The surface this nanobody covers is a mostly helical patch on a histidine phosphatase family protein from a Chitinophagaceae bacterium, where small and hydrophobic side chains sit among charged ones. The structures and binding effects below may be plausible, but all are computed, not measured.

Target: MKYAISFCFCLMLLGVKAQTTTIILLRHAEKDTTQQTAMMKANPPLTAAGELRASKLLTVLKAYRPDIIYSTNFTRTKATVTPLAQKFNKEIQLYDAKDLVKFAAELEAQKGKTMVVAGHSNTTPALVNLLIKQTKYKDLPDSIYNKFWIVTITNGVATEQVVEY

Starting binder: QVQLVESGGGLVQPGGSLRLSCAASGITNSQYVVGWYRQAPGKQRELVARSTSFGITRYADSVKGRFTISRDNDKSTVYLQMNSLKPEDTAVYYCNIVLFPSGSSKYQTSWGQGTQVTVSS

Predicted complex (target, then binder):
Amino acid sequence: MKYAISFCFCLMLLGVKAQTTTIILLRHAEKDTTQQTAMMKANPPLTAAGELRASKLLTVLKAYRPDIIYSTNFTRTKATVTPLAQKFNKEIQLYDAKDLVKFAAELEAQKGKTMVVAGHSNTTPALVNLLIKQTKYKDLPDSIYNKFWIVTITNGVATEQVVEY
Amino acid sequence: QVQLVESGGGLVQPGGSLRLSCAASGITNSQYVVGWYRQAPGKQRELVARSTSFGITRYADSVKGRFTISRDNDKSTVYLQMNSLKPEDTAVYYCNIVLFPSGSSKYQTSWGQGTQVTVSS
Repeated sequence: MKYAISFCFCLMLLGVKAQTTTIILLRHAEKDTTQQTAMMKANPPLTAAGELRASKLLTVLKAYRPDIIYSTNFTRTKATVTPLAQKFNKEIQLYDAKDLVKFAAELEAQKGKTMVVAGHSNTTPALVNLLIKQTKYKDLPDSIYNKFWIVTITNGVATEQVVEY
Repeated sequence: QVQLVESGGGLVQPGGSLRLSCAASGITNSQYVVGWYRQAPGKQRELVARSTSFGITRYADSVKGRFTISRDNDKSTVYLQMNSLKPEDTAVYYCNIVLFPSGSSKYQTSWGQGTQVTVSS
């Protein structure tokens, strides 16, 4: 008589907890277009308004504790996340915006982490689209500095929201 | 209304020192960016020094190591200590503040009337 089959399948639900990966993606803050040297025109710093907006991230992101802070290798992107990096004692990690497919996979692989990513008007929405697996967002207009995305990934399912700040 | 009043300018010999003060009133924000700018005759206004509420500072290359921006939040006052002054530092010096009005994503900029600094050999 065969009566010992059904008990083993109830254990697969024990101790499984979904991890949520949180990725906060933003364009650099207001850049200074008044620079006169070729080097500074190619890599402008933030304006006073841009530095104020970078500091505002400390307030608007107060509910989050970044595990990792990423930036492209430009003065303006690094400066945008410098207040956060100083608050959490994090070294800014550089990424290469030429291979966003690879970088999106790196972000997705870091399960349960909270990450902040500074980029550009074109690369930031492109990275969001890769993470949500949709072609939903276009490049930001050059004049728009006051928005960021929060992408959350749970069990491989991504959702996003746009925050004005 | 934010109002800014500069003081501490004057005539000084090369190699001398001055301390500029900027008394601010009407600020209700805890976060704002303060700065000093200068304008010489026939030239564009240029950044001299800038400071955030979290202590991030920036200086023009021409003044690094000679000028220091500081602030006294209790007195709502911003300072520019200017050491080793040169004739090239002769200008009208302006204090400025940038802030977000409550609930706004658009910043506002306020300027003082300026104080003259003259470095004459």

Numbering is sequential along each chain, not an antibody scheme. Each trial edits the template, meaning the best design so far.

With F54V, the interaction is predicted to benefit. In the binder's CDR2, Phe54 packs against target Ser55 and Leu58, while valine keeps only Leu58. Binder Arg50 trades its salt bridge to target Glu51 for packing, and binder Val33 and Val98 gain contacts, so the smaller side chain may let the binder settle differently. This becomes the template.

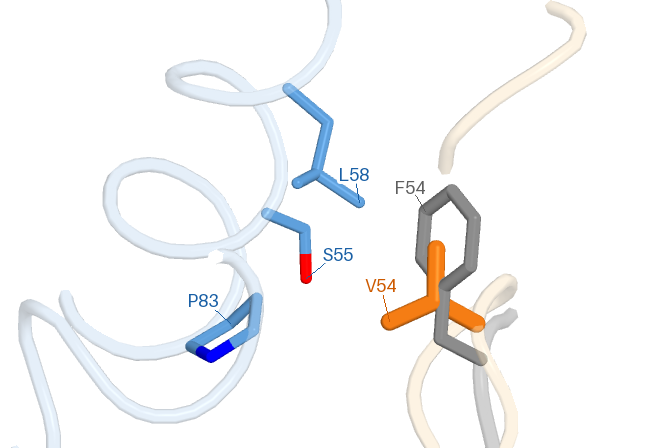
F54V near target Ser55, Leu58 and Pro83, with the old side chain gray, the new one orange and target residues blue. Throughout, dashed lines are the polar contacts of just the one model drawn; the text follows the consensus of the predictions, so the two can differ.

If F100L/S104G is introduced, the predicted verdict is impairment. In CDR3, Phe100 lies across target Leu52, Arg53 and Lys56, whereas leucine only grazes Leu52 and Lys56. Position 104 loses its backbone hydrogen bond to Lys56, and binder Ser105 loses its bonds too. New contacts from binder Tyr107 apparently cannot compensate.

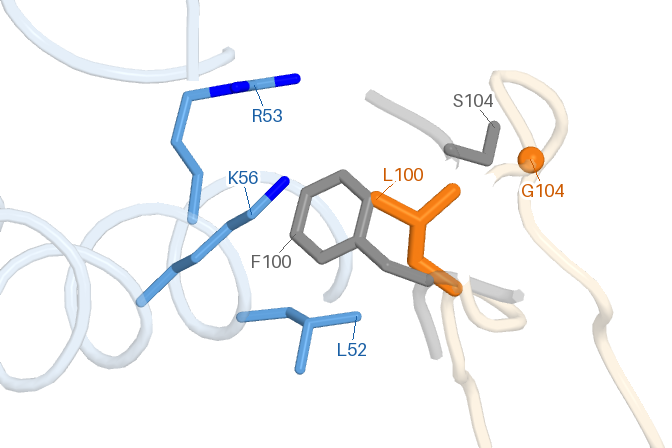
F100L/S104G with target Leu52, Arg53 and Lys56.

After Q31S/R58K, the binder is expected to bind about as before. CDR1 position 31 only brushes the target with either residue. Lysine at CDR2 position 58 gives up arginine's packing and salt bridge with target Glu51, which suggests those are dispensable here. The template stays.

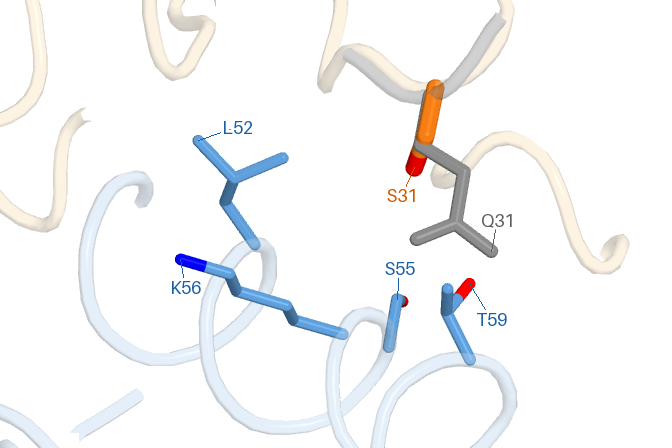
Q31S with target Leu52, Ser55, Lys56 and Thr59.

Predicted affinity for I56F/V98P is badly compromised. In the template, CDR2 Ile56 rests on target Thr82, Pro83 and Gln86, and CDR3 Val98 on Ala48 and Ala49. The variant cannot be placed reliably. Phenylalanine may crowd its site, or proline may distort the backbone.

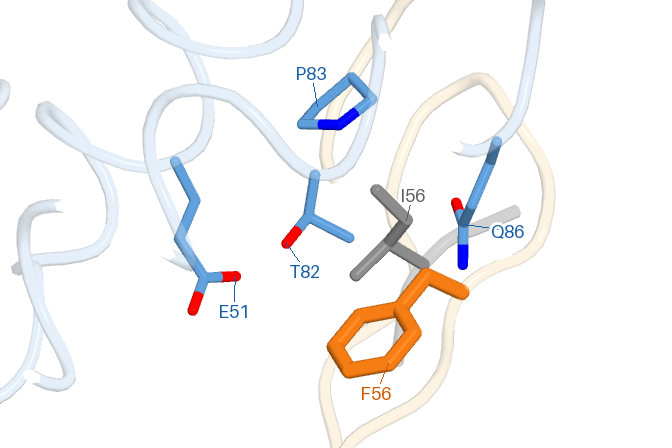
I56F with target Glu51, Thr82, Pro83 and Gln86.

With R50S/Y107M, the modelled interaction suffers severely. CDR2 Arg50 normally packs against target Ala48 and Glu51, and CDR3 Tyr107 covers Ala49. No dependable binding mode emerges, perhaps because both edits take bulk away from the same end of the target helix.

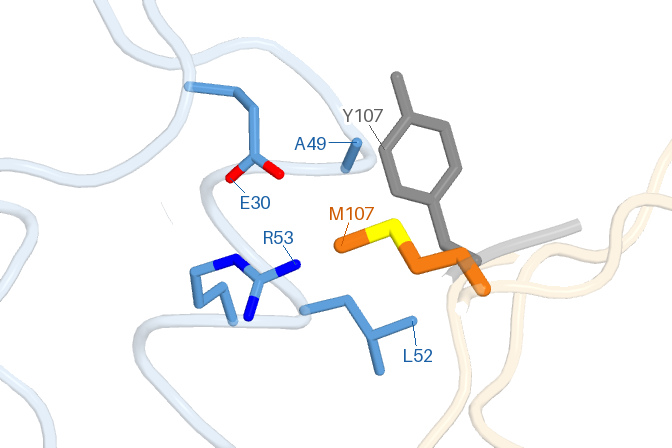
Y107M with target Glu30, Ala49, Leu52 and Arg53.

For T52P/R58D, the forecast is major impairment. Binder Thr52 only skims target Glu51 and Ser55, while Arg58 pairs with Glu51. The variant's placement is uncertain, but proline could strain CDR2, and aspartate puts a negative charge near a glutamate.

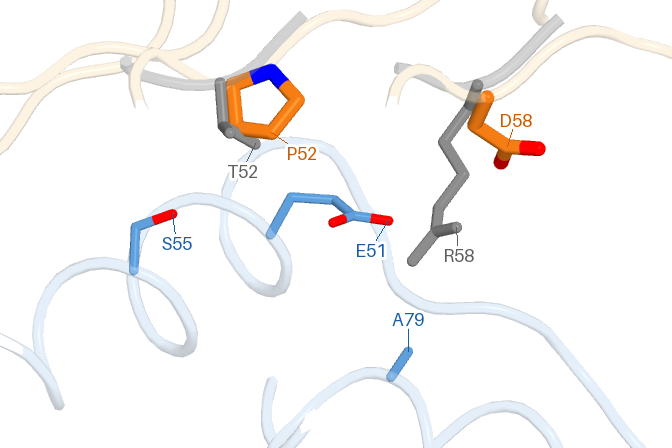
T52P/R58D with target Glu51, Ser55 and Ala79.

After Q31L/S105T, the binder is predicted to bind tighter. Binder Leu31 touches the target as lightly as glutamine did. In CDR3, Thr105 keeps serine's backbone hydrogen bond to target Arg53 and its hydrogen bond to Asn146, and adds packing on Tyr165, plausibly through its extra methyl. Binder Val54 also reaches target Pro83. The edits share the credit and both enter the template.

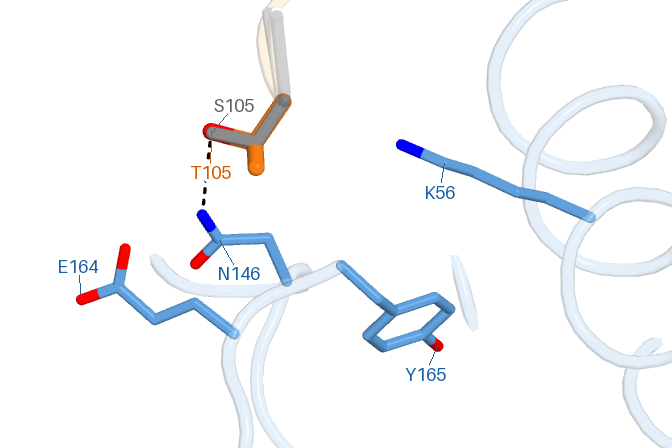
S105T with target Lys56, Asn146, Glu164 and Tyr165.

Expected affinity for R50K/Y107L drops sharply. Binder Lys50 hydrogen-bonds to the backbone of target Leu46 and Thr47 and still meets Glu51, but leaves Ala48. Binder Leu107 covers target Ala49 as tyrosine did. Elsewhere, binder Val54, Phe100 and Ser104 each lose a contact, so preserving charge and hydrophobicity seems insufficient to preserve the fit.

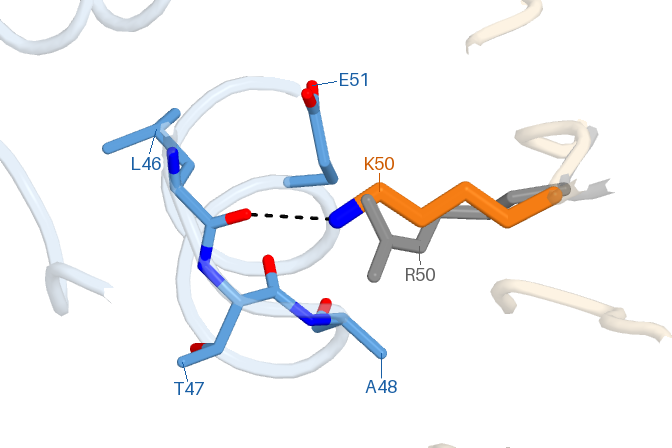
R50K with target Leu46, Thr47, Ala48 and Glu51.

With R58D alone, the interaction is predicted to suffer. Binder Arg58 is only just within reach of target Glu51 in this template, and aspartate makes no lasting contact. Binder Val54 also slips off Pro83. Since lysine was tolerated earlier without a contact, charge may matter more here than a particular salt bridge.

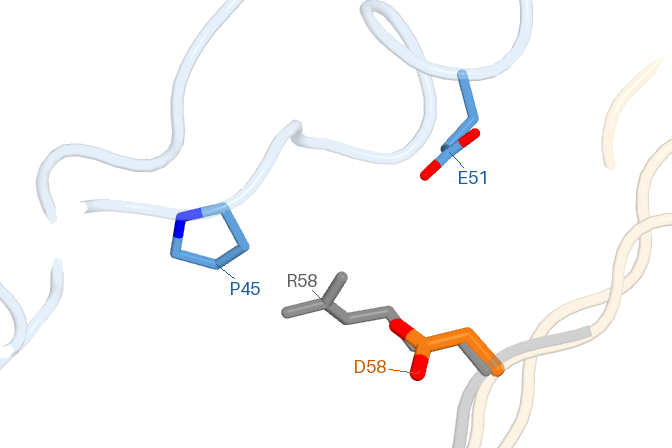
R58D with target Pro45 and Glu51.

If R50N/L99S is introduced, the computed result is severe impairment. Binder Asn50 hydrogen-bonds to target Glu51 but gives up arginine's packing there and on Ala48. CDR3 position 99 grazes target Leu52 either way. The lost packing is one suspect, though serine might also support the loop less well.

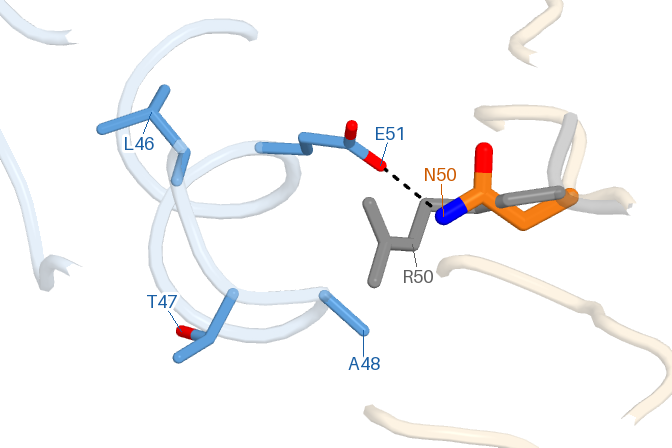
R50N with target Leu46, Thr47, Ala48 and Glu51.

After R50S alone, the binder is predicted to bind more loosely. Serine makes no sustained contact where arginine spanned target Ala48 and Glu51, and binder Val54 leaves Pro83. This isolates a cost at position 50, probably from losing reach and charge.

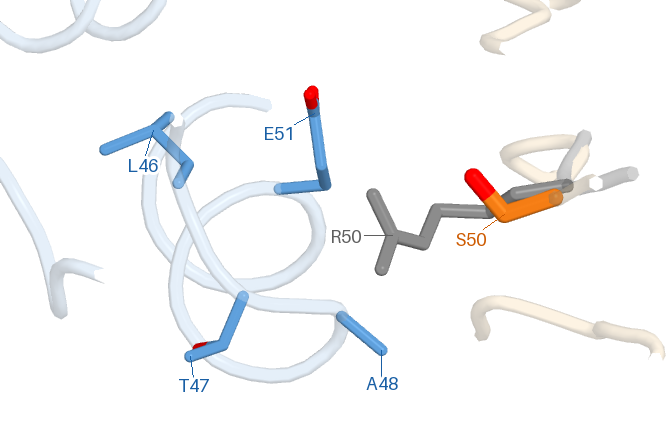
R50S with target Leu46, Thr47, Ala48 and Glu51.

Predicted affinity for L31N/Y107I is compromised. Binder Asn31 brushes less of the target than leucine, while Ile107 keeps target Ala49 and adds Leu52. However, binder Ser104 and Thr105 lose their hydrogen bonds to target Lys56, Arg53 and Asn146, which may outweigh the extra packing.

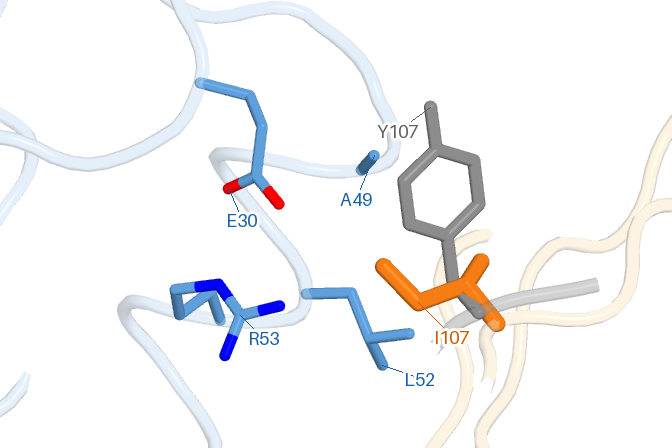
Y107I with target Glu30, Ala49, Leu52 and Arg53.

With V54L/Y107G, the modelled interaction suffers heavily. In the template, Val54 nestles against target Ser55, Leu58 and Pro83, and Tyr107 against Ala49. The variant has no trustworthy placement. Leucine may be too long, and glycine removes a side chain while probably loosening CDR3.

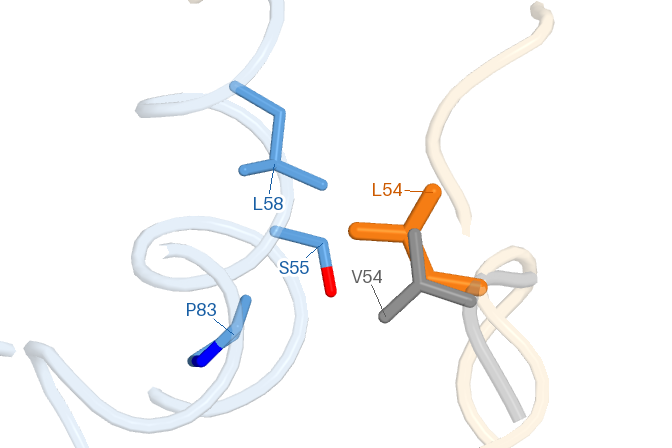
V54L, laid onto the template's pose, with target Ser55, Leu58 and Pro83.

For L99M, the prediction is essentially no change. Methionine, like leucine, hardly meets target Leu52, so this is a mild hydrophobic swap at the margin. Binder Thr105 loses its hydrogen bond to target Asn146 at no evident cost. The template stays.

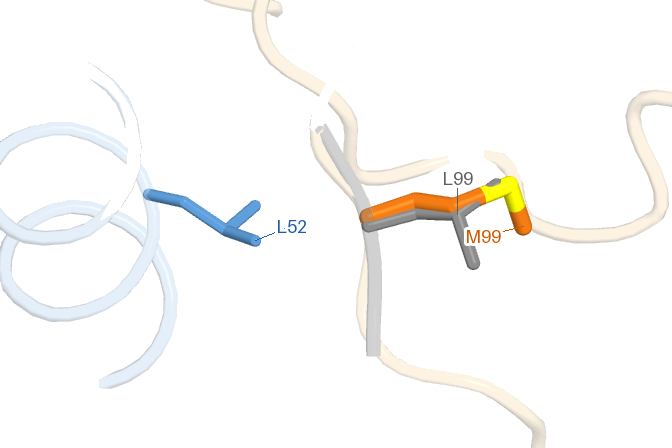
L99M with target Leu52.

After S30D/L99Y, the binder is expected to bind tighter. CDR1 position 30 has no persistent contact before or after, and Tyr99 still only grazes target Leu52. Binder Leu31 now packs against target Leu52, Ser55 and Lys56, while binder Arg50 loses packing on Glu51. The edited residues' own contacts don't explain the gain, so it may be indirect. Both edits are carried forward.

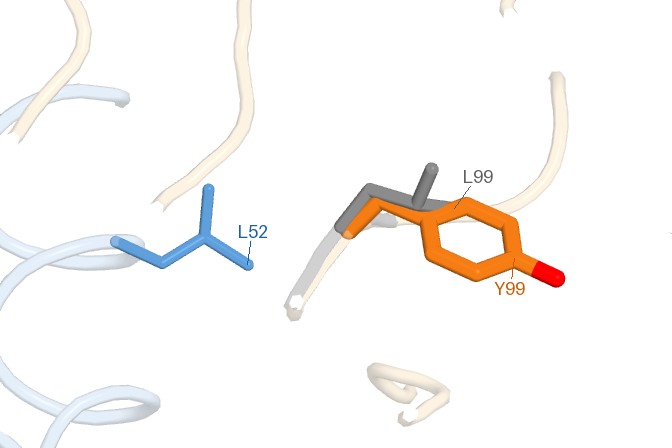
L99Y with target Leu52.

Expected affinity for T52Y is reduced. In the template, Thr52 packs against target Glu51, and tyrosine keeps this while reaching Pro83. But binder Val54 loses target Leu58 and Pro83, and binder Thr105 loses its bond to Asn146. The ring appears to displace its neighbour, despite new contacts from binder Ser53 and Ile56.

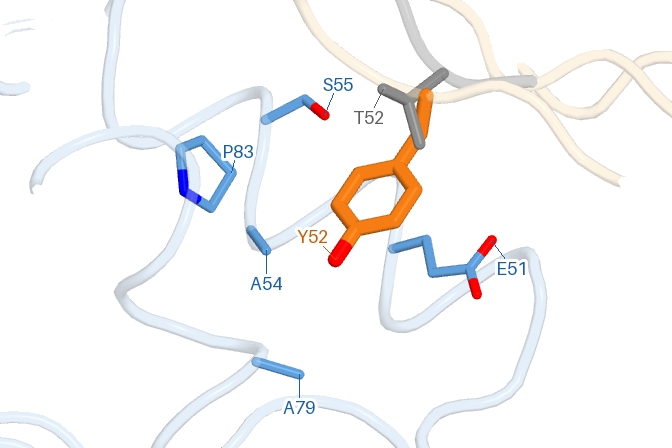
T52Y with target Glu51, Ala54, Ser55, Ala79 and Pro83.

The best design overall is S30D/Q31L/F54V/L99Y/S105T, predicted to bind far better than the start, with a confidently modelled interface.

Final binder: QVQLVESGGGLVQPGGSLRLSCAASGITNDLYVVGWYRQAPGKQRELVARSTSVGITRYADSVKGRFTISRDNDKSTVYLQMNSLKPEDTAVYYCNIVYFPSGSTKYQTSWGQGTQVTVSS

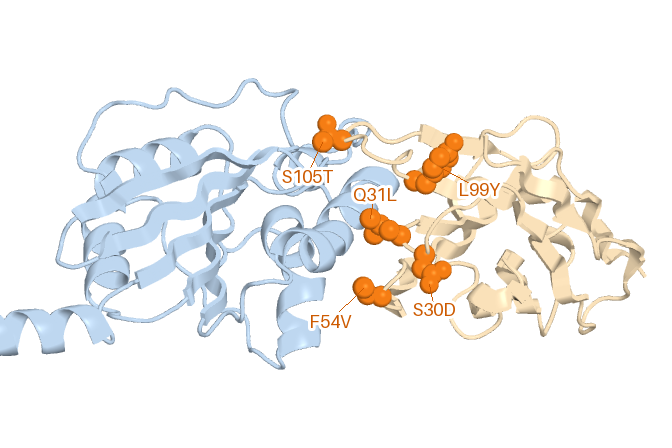
The final complex, with the target pale blue, the binder pale orange and side chains that differ from the start as orange spheres.

The predictions favor covering the target helix from Ala48 to Lys56 with binder Leu31, Val33, Val98, Phe100 and Tyr107. They favor keeping the rings at 100 and 107, although these were only replaced alongside other edits. In CDR2, they favor a long, positive arginine at 50 for target Leu46, Ala48 and Glu51, a positive residue at 58, and compact branched side chains at 54 and 56 for target Leu58, Pro83 and Gln86. In CDR3, they favor Ser104 and Thr105, with backbone hydrogen bonds to target Lys56 and Arg53 and threonine packing on Glu164 and Tyr165. Binder Asp30 and Tyr99 are favored as a pair, for unclear reasons.

The predictions weigh against shortening binder Arg50, making 58 acidic, or putting a bulky ring at 52 or 54. They also cast suspicion on proline at 52 or 98, and on added packing that displaces existing contacts.